# Fitting a Helical Minibinder to DinB

The target, the damage-inducible protein DinB from Acidobacteriaceae, presents a largely helical site where acidic side chains lie among valines, a methionine and small polar groups. A binder must cover the nonpolar surface while accommodating charged groups that are costly to take out of water.

Target sequence: MITISGNELQAWVDVVSQRWKDFIRAHPQVLTLPCDIRETQTVAQLLQHIVAVELRYAQRLAGVEETPYDSIPFDSAESIYHTHDQAMSVLSVVADRDDSFWDEWIQFATRSAGTMELPRHTVFVHLFMHSVRHYAQLATLVRQHGYPVDFAMDYIIMRPKNRPA

Starting binder, 82 residues: SEEVEELAEEVVEELEEMVEKGASVEEVLEYLEKFLEKNPEKAYDLASELYRILVKMPNAEQLKEAHKRLVRILMRRRDEQQ

Here is the predicted structure of the unmutated complex.
Amino acid sequence: MITISGNELQAWVDVVSQRWKDFIRAHPQVLTLPCDIRETQTVAQLLQHIVAVELRYAQRLAGVEETPYDSIPFDSAESIYHTHDQAMSVLSVVADRDDSFWDEWIQFATRSAGTMELPRHTVFVHLFMHSVRHYAQLATLVRQHGYPVDFAMDYIIMRPKNRPA
Amino acid sequence: SEEVEELAEEVVEELEEMVEKGASVEEVLEYLEKFLEKNPEKAYDLASELYRILVKMPNAEQLKEAHKRLVRILMRRRDEQQ
């Protein structure tokens, strides 16, 4: 059986997010670049989508009311990644719950595909895979507009190389 | 904001001192709750900034536990207020 640590997935995506925050802080004009990813028109809106899914899925996993999507700010690196930090804080609340919590099926409405029912552990993995997928799209988009992304996002590069004691 | 970041750093320094003097998770949480009651409009922003500082600290388990409990309290209060 192959297992993946949820704490390691969260740490990986958290590092990826901080690198993107630093990139946007260094190149704030990137926020206004056009984006043709379905329901977004600017890079700022794509970043809003990334962190809104992170927060709302974290809240869904925790069983609390989801923050309305349209209330989530996207005007700066600071406001965007403040939402990410909220999401990570909410996830940390449930991270230590037992297998019965994570194996429980939860029902939720999606914006695009109607109502879904999935185990919490599937929703948890999707949260992180969704962010990385969109960051891959973003990296290509900003490079094509002349902003090379010079930091790694690969999981194997970002893991500690030393074995824990 | 820069103001919230500075507040979070000051709060963490105080919490570290409390733990060095033997404060329990409950005592750390009580301090955090009182601080947020004085600054309720900054509660969520401060909690998020505290997360950012604490995740980088290798030996802060009591502080991390208190922070988790604080976030749980804030989420519950938000839901009760609709």

The binder meets the site with helices 3 and 4. Each round makes one or two substitutions in the parent sequence, meaning the best design so far. Every structure, and every gain, loss or tie, is computed rather than measured.

Round 1. After D45Q and R52E, the binder is predicted to bind far more loosely. In the parent, Asp45 hydrogen-bonds to target His82, and Arg52 forms salt bridges with target Asp14 and Asp85. The variant cannot be placed reliably. A glutamate facing two aspartates plausibly repels them, although the two substitutions are not tested separately.

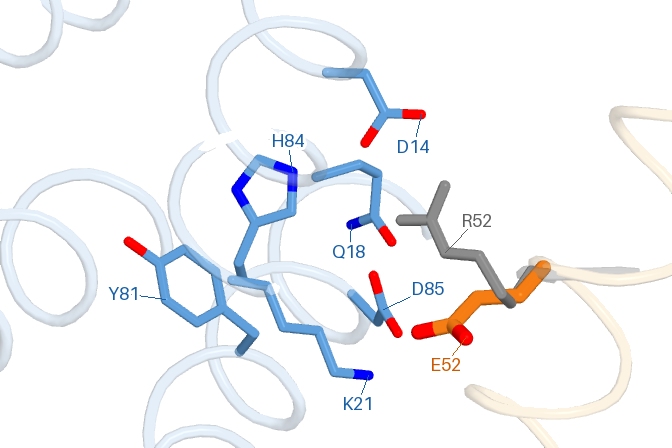
R52E on the parent's pose near target Asp14 and Asp85, with the old side chain gray, the new one orange and target residues blue. In every panel, a dashed line is a polar contact in that particular model; only those that persist from model to model count as bonds in the text.

Round 2. With R78Y, predicted binding suffers. Binder Arg78, on helix 4, lies against target Glu65 and hydrogen-bonds to its backbone. The variant has no dependable bound structure, but a rigid ring may be less able than a flexible arginine to reach that loop.

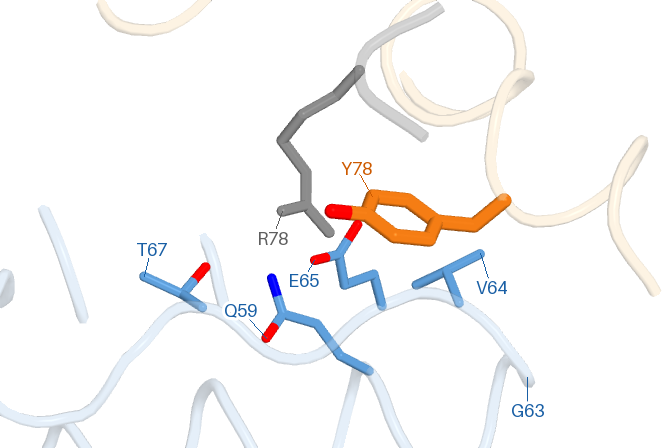
R78Y on the parent's pose, near target Val64 and Glu65.

Round 3. Y51E greatly weakens predicted binding. Binder Tyr51, on helix 3, rests on target Met88 and Ser89, whereas the variant finds no convincing placement. Glutamate probably sacrifices the ring's broad packing surface while bringing negative charge toward an acidic region.

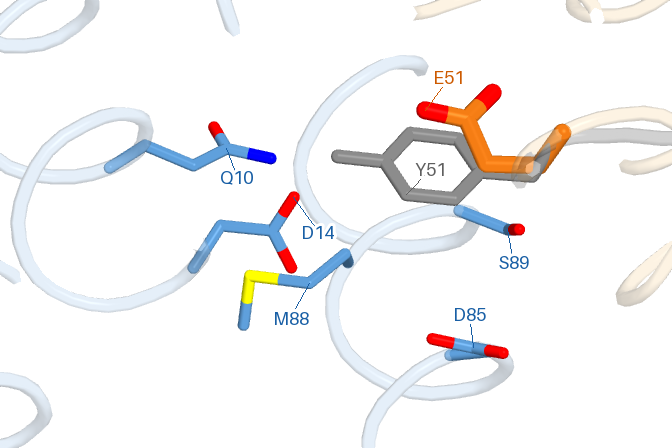
Y51E on the parent's pose, near target Asp85, Met88 and Ser89.

Round 4. After E49S, the binder is expected to bind more tightly. Glu49, on binder helix 3, sits close to the like charge of target Asp85, while serine only grazes target His82. The gain therefore seems to come from relieving repulsion. E49S enters the parent sequence.

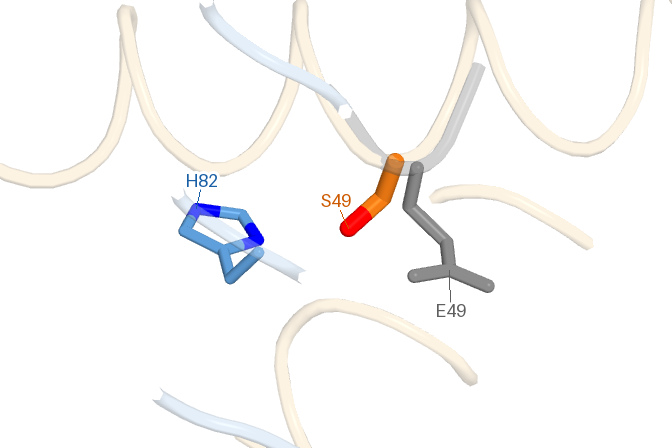
E49S beside target His82.

Round 5. With R52Y and M75H, modelled binding suffers severely. The parent's Arg52 pairs with target Asp14 and Asp85, and its Met75 nestles among target Val64, Val90 and Val93. No trustworthy complex emerges for the variant. Tyrosine lacks the positive charge and histidine is rather polar for a valine patch, so either could be responsible.

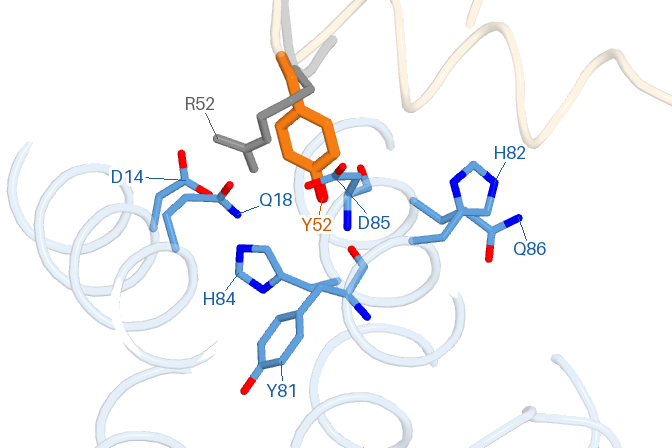
R52Y on the parent's pose, near target Asp14, Gln18 and Asp85.

Round 6. R52A with D79G weakens predicted binding. Binder Ala52 loses both salt bridges and scarcely reaches target Asp85. Binder Gly79 gives up the aspartate's packing on target Val64 and its hydrogen bond to the backbone of target Glu65. Binder Tyr51 gains hydrogen bonds to target Gln10 and Asp14 and packing on Asp85, apparently too little to compensate.

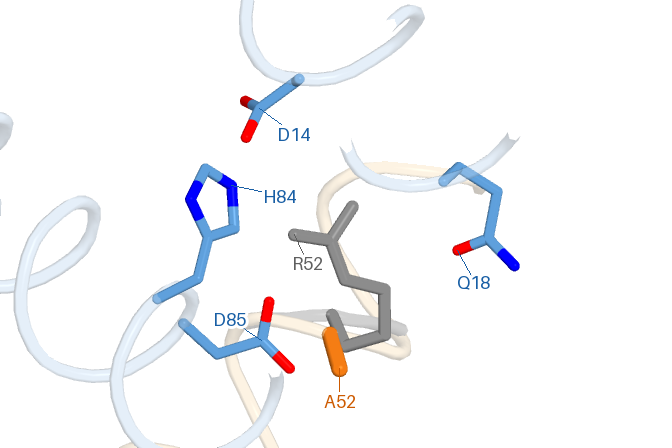
R52A near target Asp14 and Asp85.

Round 7. After Y44F, the binder is predicted to bind more tightly. Either ring at this position on helix 3 merely brushes target Gln86, so the contacts do not explain why removing the hydroxyl helps. Y44F joins E49S in the parent sequence.

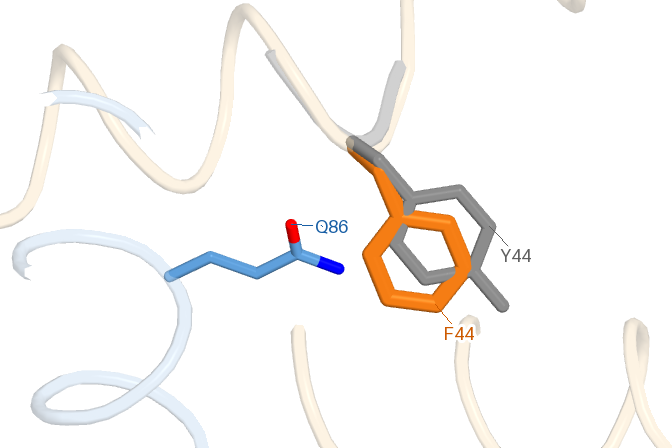
Y44F beside target Gln86.

Round 8. In the case of H67Q, computed binding suffers greatly. His67, on binder helix 4, makes only glancing contact with target Ser89. Glutamine hydrogen-bonds to target Gln86, but the whole binder now sits differently. One new hydrogen bond is a poor guide when the arrangement around it also changes.

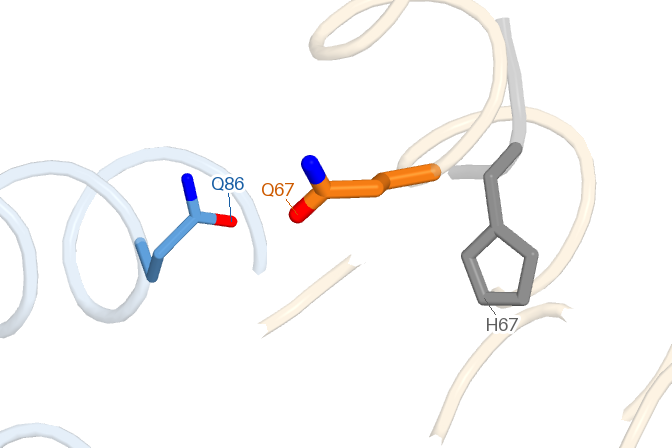
H67Q near target Gln86, with the parent laid onto the variant's pose.

Round 9. S48A with R72E improves predicted binding. Binder Ala48 fits against target Asp85 and Gln86, as serine does. Binder Glu72 keeps the arginine's contact with target Val93 and adds a salt bridge to target Arg97. This charge pair is an attractive explanation, but its effect cannot be separated from that of the alanine. Both substitutions are carried forward.

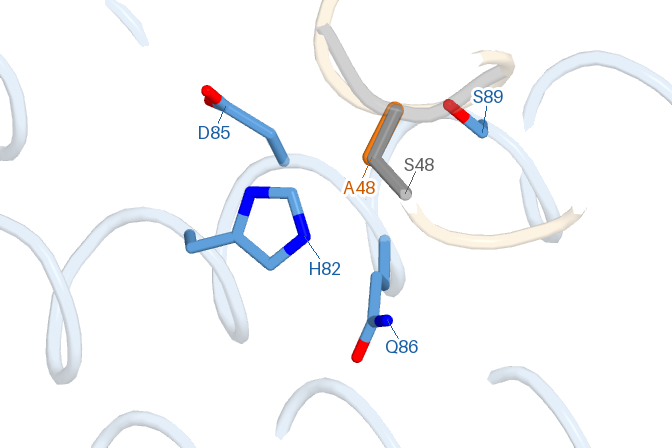
S48A near target Asp85 and Gln86.

Round 10. After F44M and D79Q, the binder is expected to bind about as before. Binder Met44 loses the light contact with target Gln86. Binder Gln79 removes a like charge near target Glu65 and keeps the backbone hydrogen bond, but no longer packs against that residue. Binder Met75 also loses contact with target Val64. Gains and losses may cancel, and the parent sequence stands.

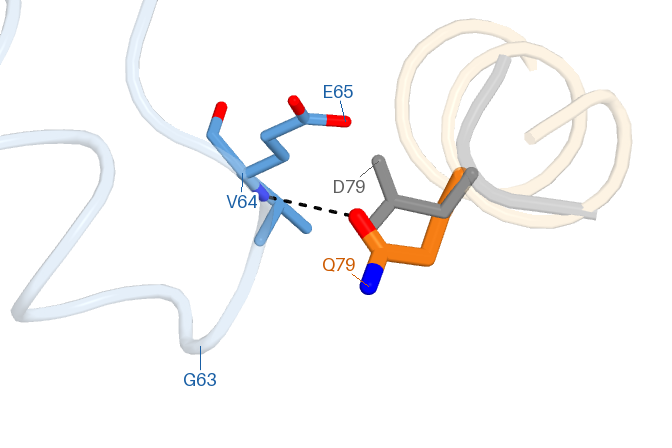
D79Q beside target Gly63, Val64 and Glu65.

Round 11. With F35V, predicted binding is essentially unaffected. Neither side chain at this position on binder helix 2 makes lasting contact with the target, and the smaller hydrophobic group appears to be tolerated. The parent keeps Phe35.

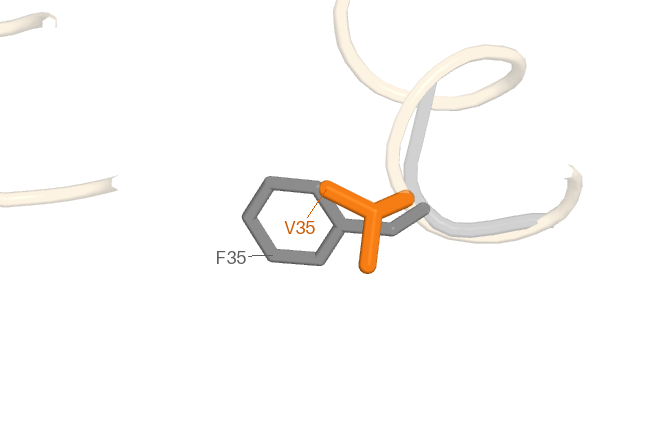
F35V, with no target residue close enough to draw.

Round 12. L50M has no appreciable effect on modelled binding. Although binder position 50 belongs to helix 3, neither leucine nor methionine engages the target steadily. The two are similar in size and hydrophobicity, which may account for the tie. Leucine stays.

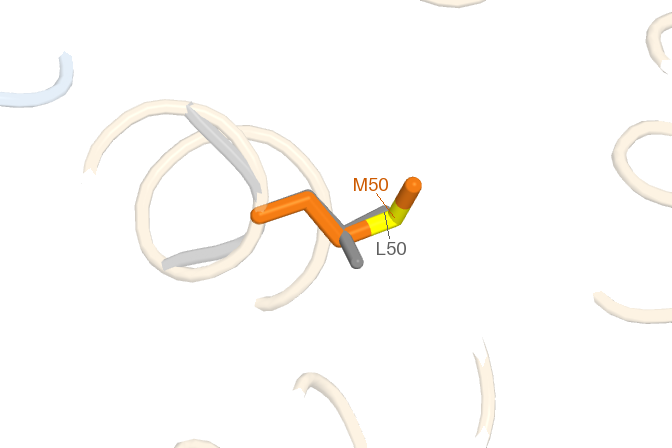
L50M, with no target residue in range.

Round 13. After L63Q, the binder is predicted to bind far more loosely. Leu63, on binder helix 4, has no persistent target contact, yet the variant cannot be docked with confidence. The contacts offer no explanation. Possibly leucine supports the binder's own fold in a way that polar glutamine cannot.

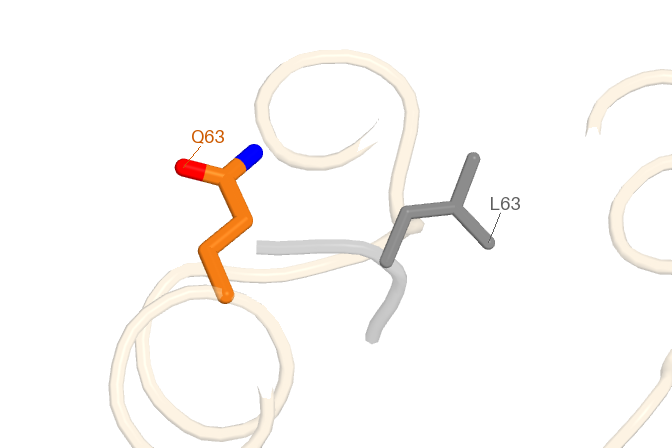
L63Q on the parent's pose, with no target residue nearby.

Round 14. With E6R and D79Q, computed binding is little changed. Binder position 6, on helix 1, stays out of the interface with either charge. Binder Gln79 again holds target Val64 and the Glu65 backbone, shedding both the repulsion and the packing with Glu65. This looks like an even trade, and neither substitution is kept.

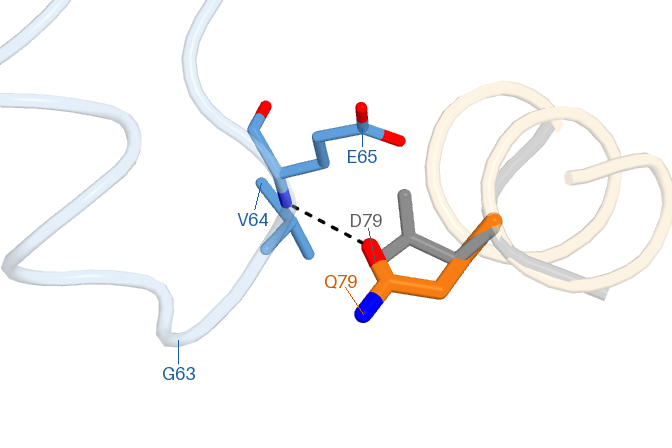
D79Q beside target Gly63, Val64 and Glu65.

Round 15. M75L leaves predicted binding about the same. Binder Met75 touches target Val64, Val90 and Val93, while leucine reaches only the first two. A nonpolar side chain of similar bulk seems to cover enough of the patch. The parent retains methionine.

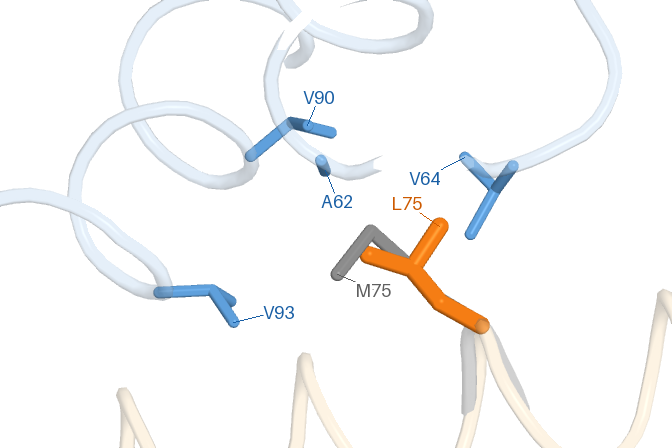
M75L among target Ala62, Val64, Val90 and Val93.

Round 16. After L36A and N39Y, the binder is expected to bind much as before. Binder position 36 lies in helix 2 and position 39 in a loop. Neither holds a target contact before or after, which is consistent with the tie, and the pair is not adopted.

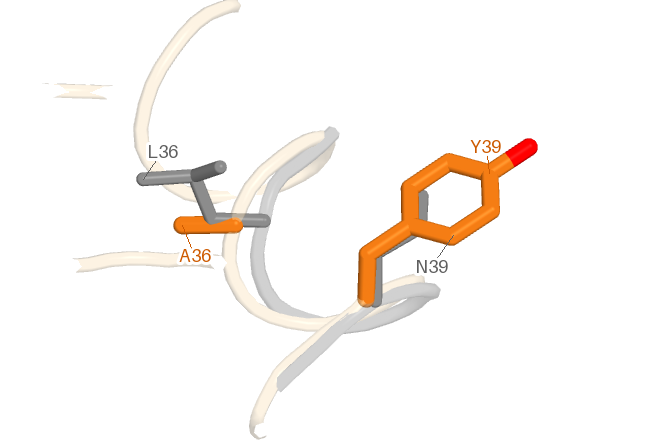
L36A and N39Y, with no target residue close enough to draw.

Round 17. With V55Y, predicted binding suffers. Val55, on binder helix 3, lightly touches target Asp14, whereas the larger tyrosine makes no stable target contact. So small a loss hardly explains the result, though the ring may fit poorly here. Valine is retained.

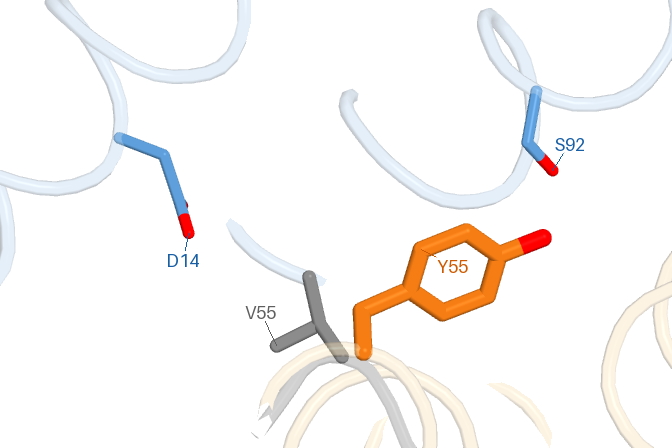
V55Y with target Asp14 and Ser92.

Round 18. F44M alone has essentially no effect on predicted binding. Methionine gives up the faint contact between binder Phe44 and target Gln86, suggesting that neither this contact nor the aromatic ring is required. The parent keeps phenylalanine.

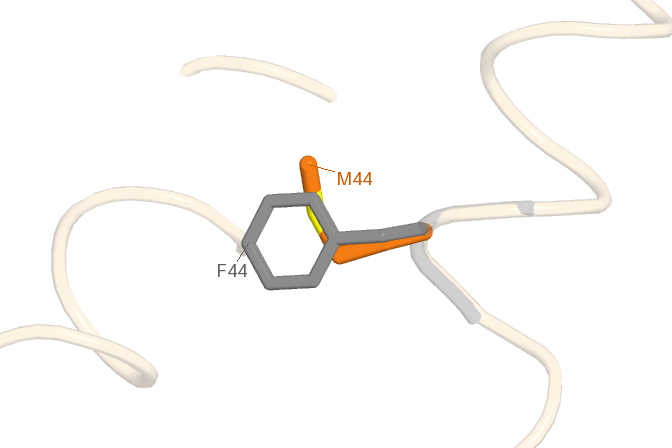
F44M, with no target residue in range.

The best design carries Y44F, S48A, E49S and R72E. Its interface is modelled with confidence, and it is predicted to bind far better than the starting binder.

Final sequence: SEEVEELAEEVVEELEEMVEKGASVEEVLEYLEKFLEKNPEKAFDLAASLYRILVKMPNAEQLKEAHKRLVEILMRRRDEQQ

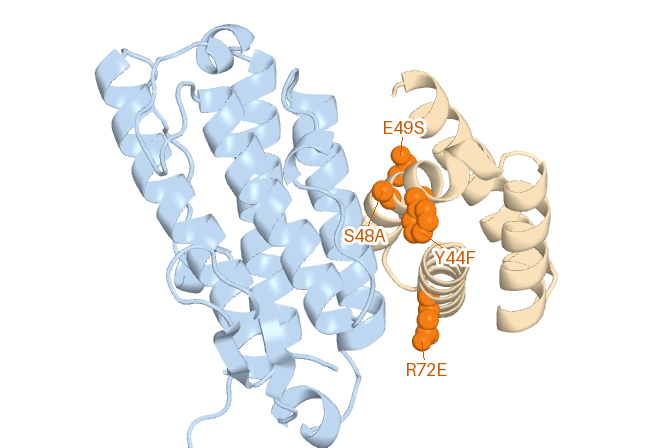
The final complex, with the target pale blue, the binder pale orange and side chains that differ from the start as orange spheres.

On binder helix 3, the predictions favor a positive Arg52 facing target Asp14 and Asp85, an aromatic Tyr51 over target Met88 and Ser89, and Asp45 hydrogen-bonding to target His82 and Gln86. The evidence for binder positions 45 and 52 comes only from paired substitutions. Small, neutral side chains suit binder positions 48 and 49, and position 44 does better with phenylalanine than tyrosine, with methionine serving about as well as phenylalanine.

On binder helix 4, they favor nonpolar cover for the target's valines, supplied by Val71 and by methionine or leucine at position 75. In the best design, binder Lys68 and Glu72 pair with target Asp96 and Arg97, respectively. Binder Arg78 hydrogen-bonds to the backbone of target Glu65, as does either aspartate or glutamine at binder position 79.

The predictions disfavor glutamate at binder positions 49 and 51, and probably 52, near the target's aspartates, as well as tyrosine at binder positions 55 and 78. They also argue against glutamine in place of binder Leu63 or His67, even though these residues have little or no contact with the target.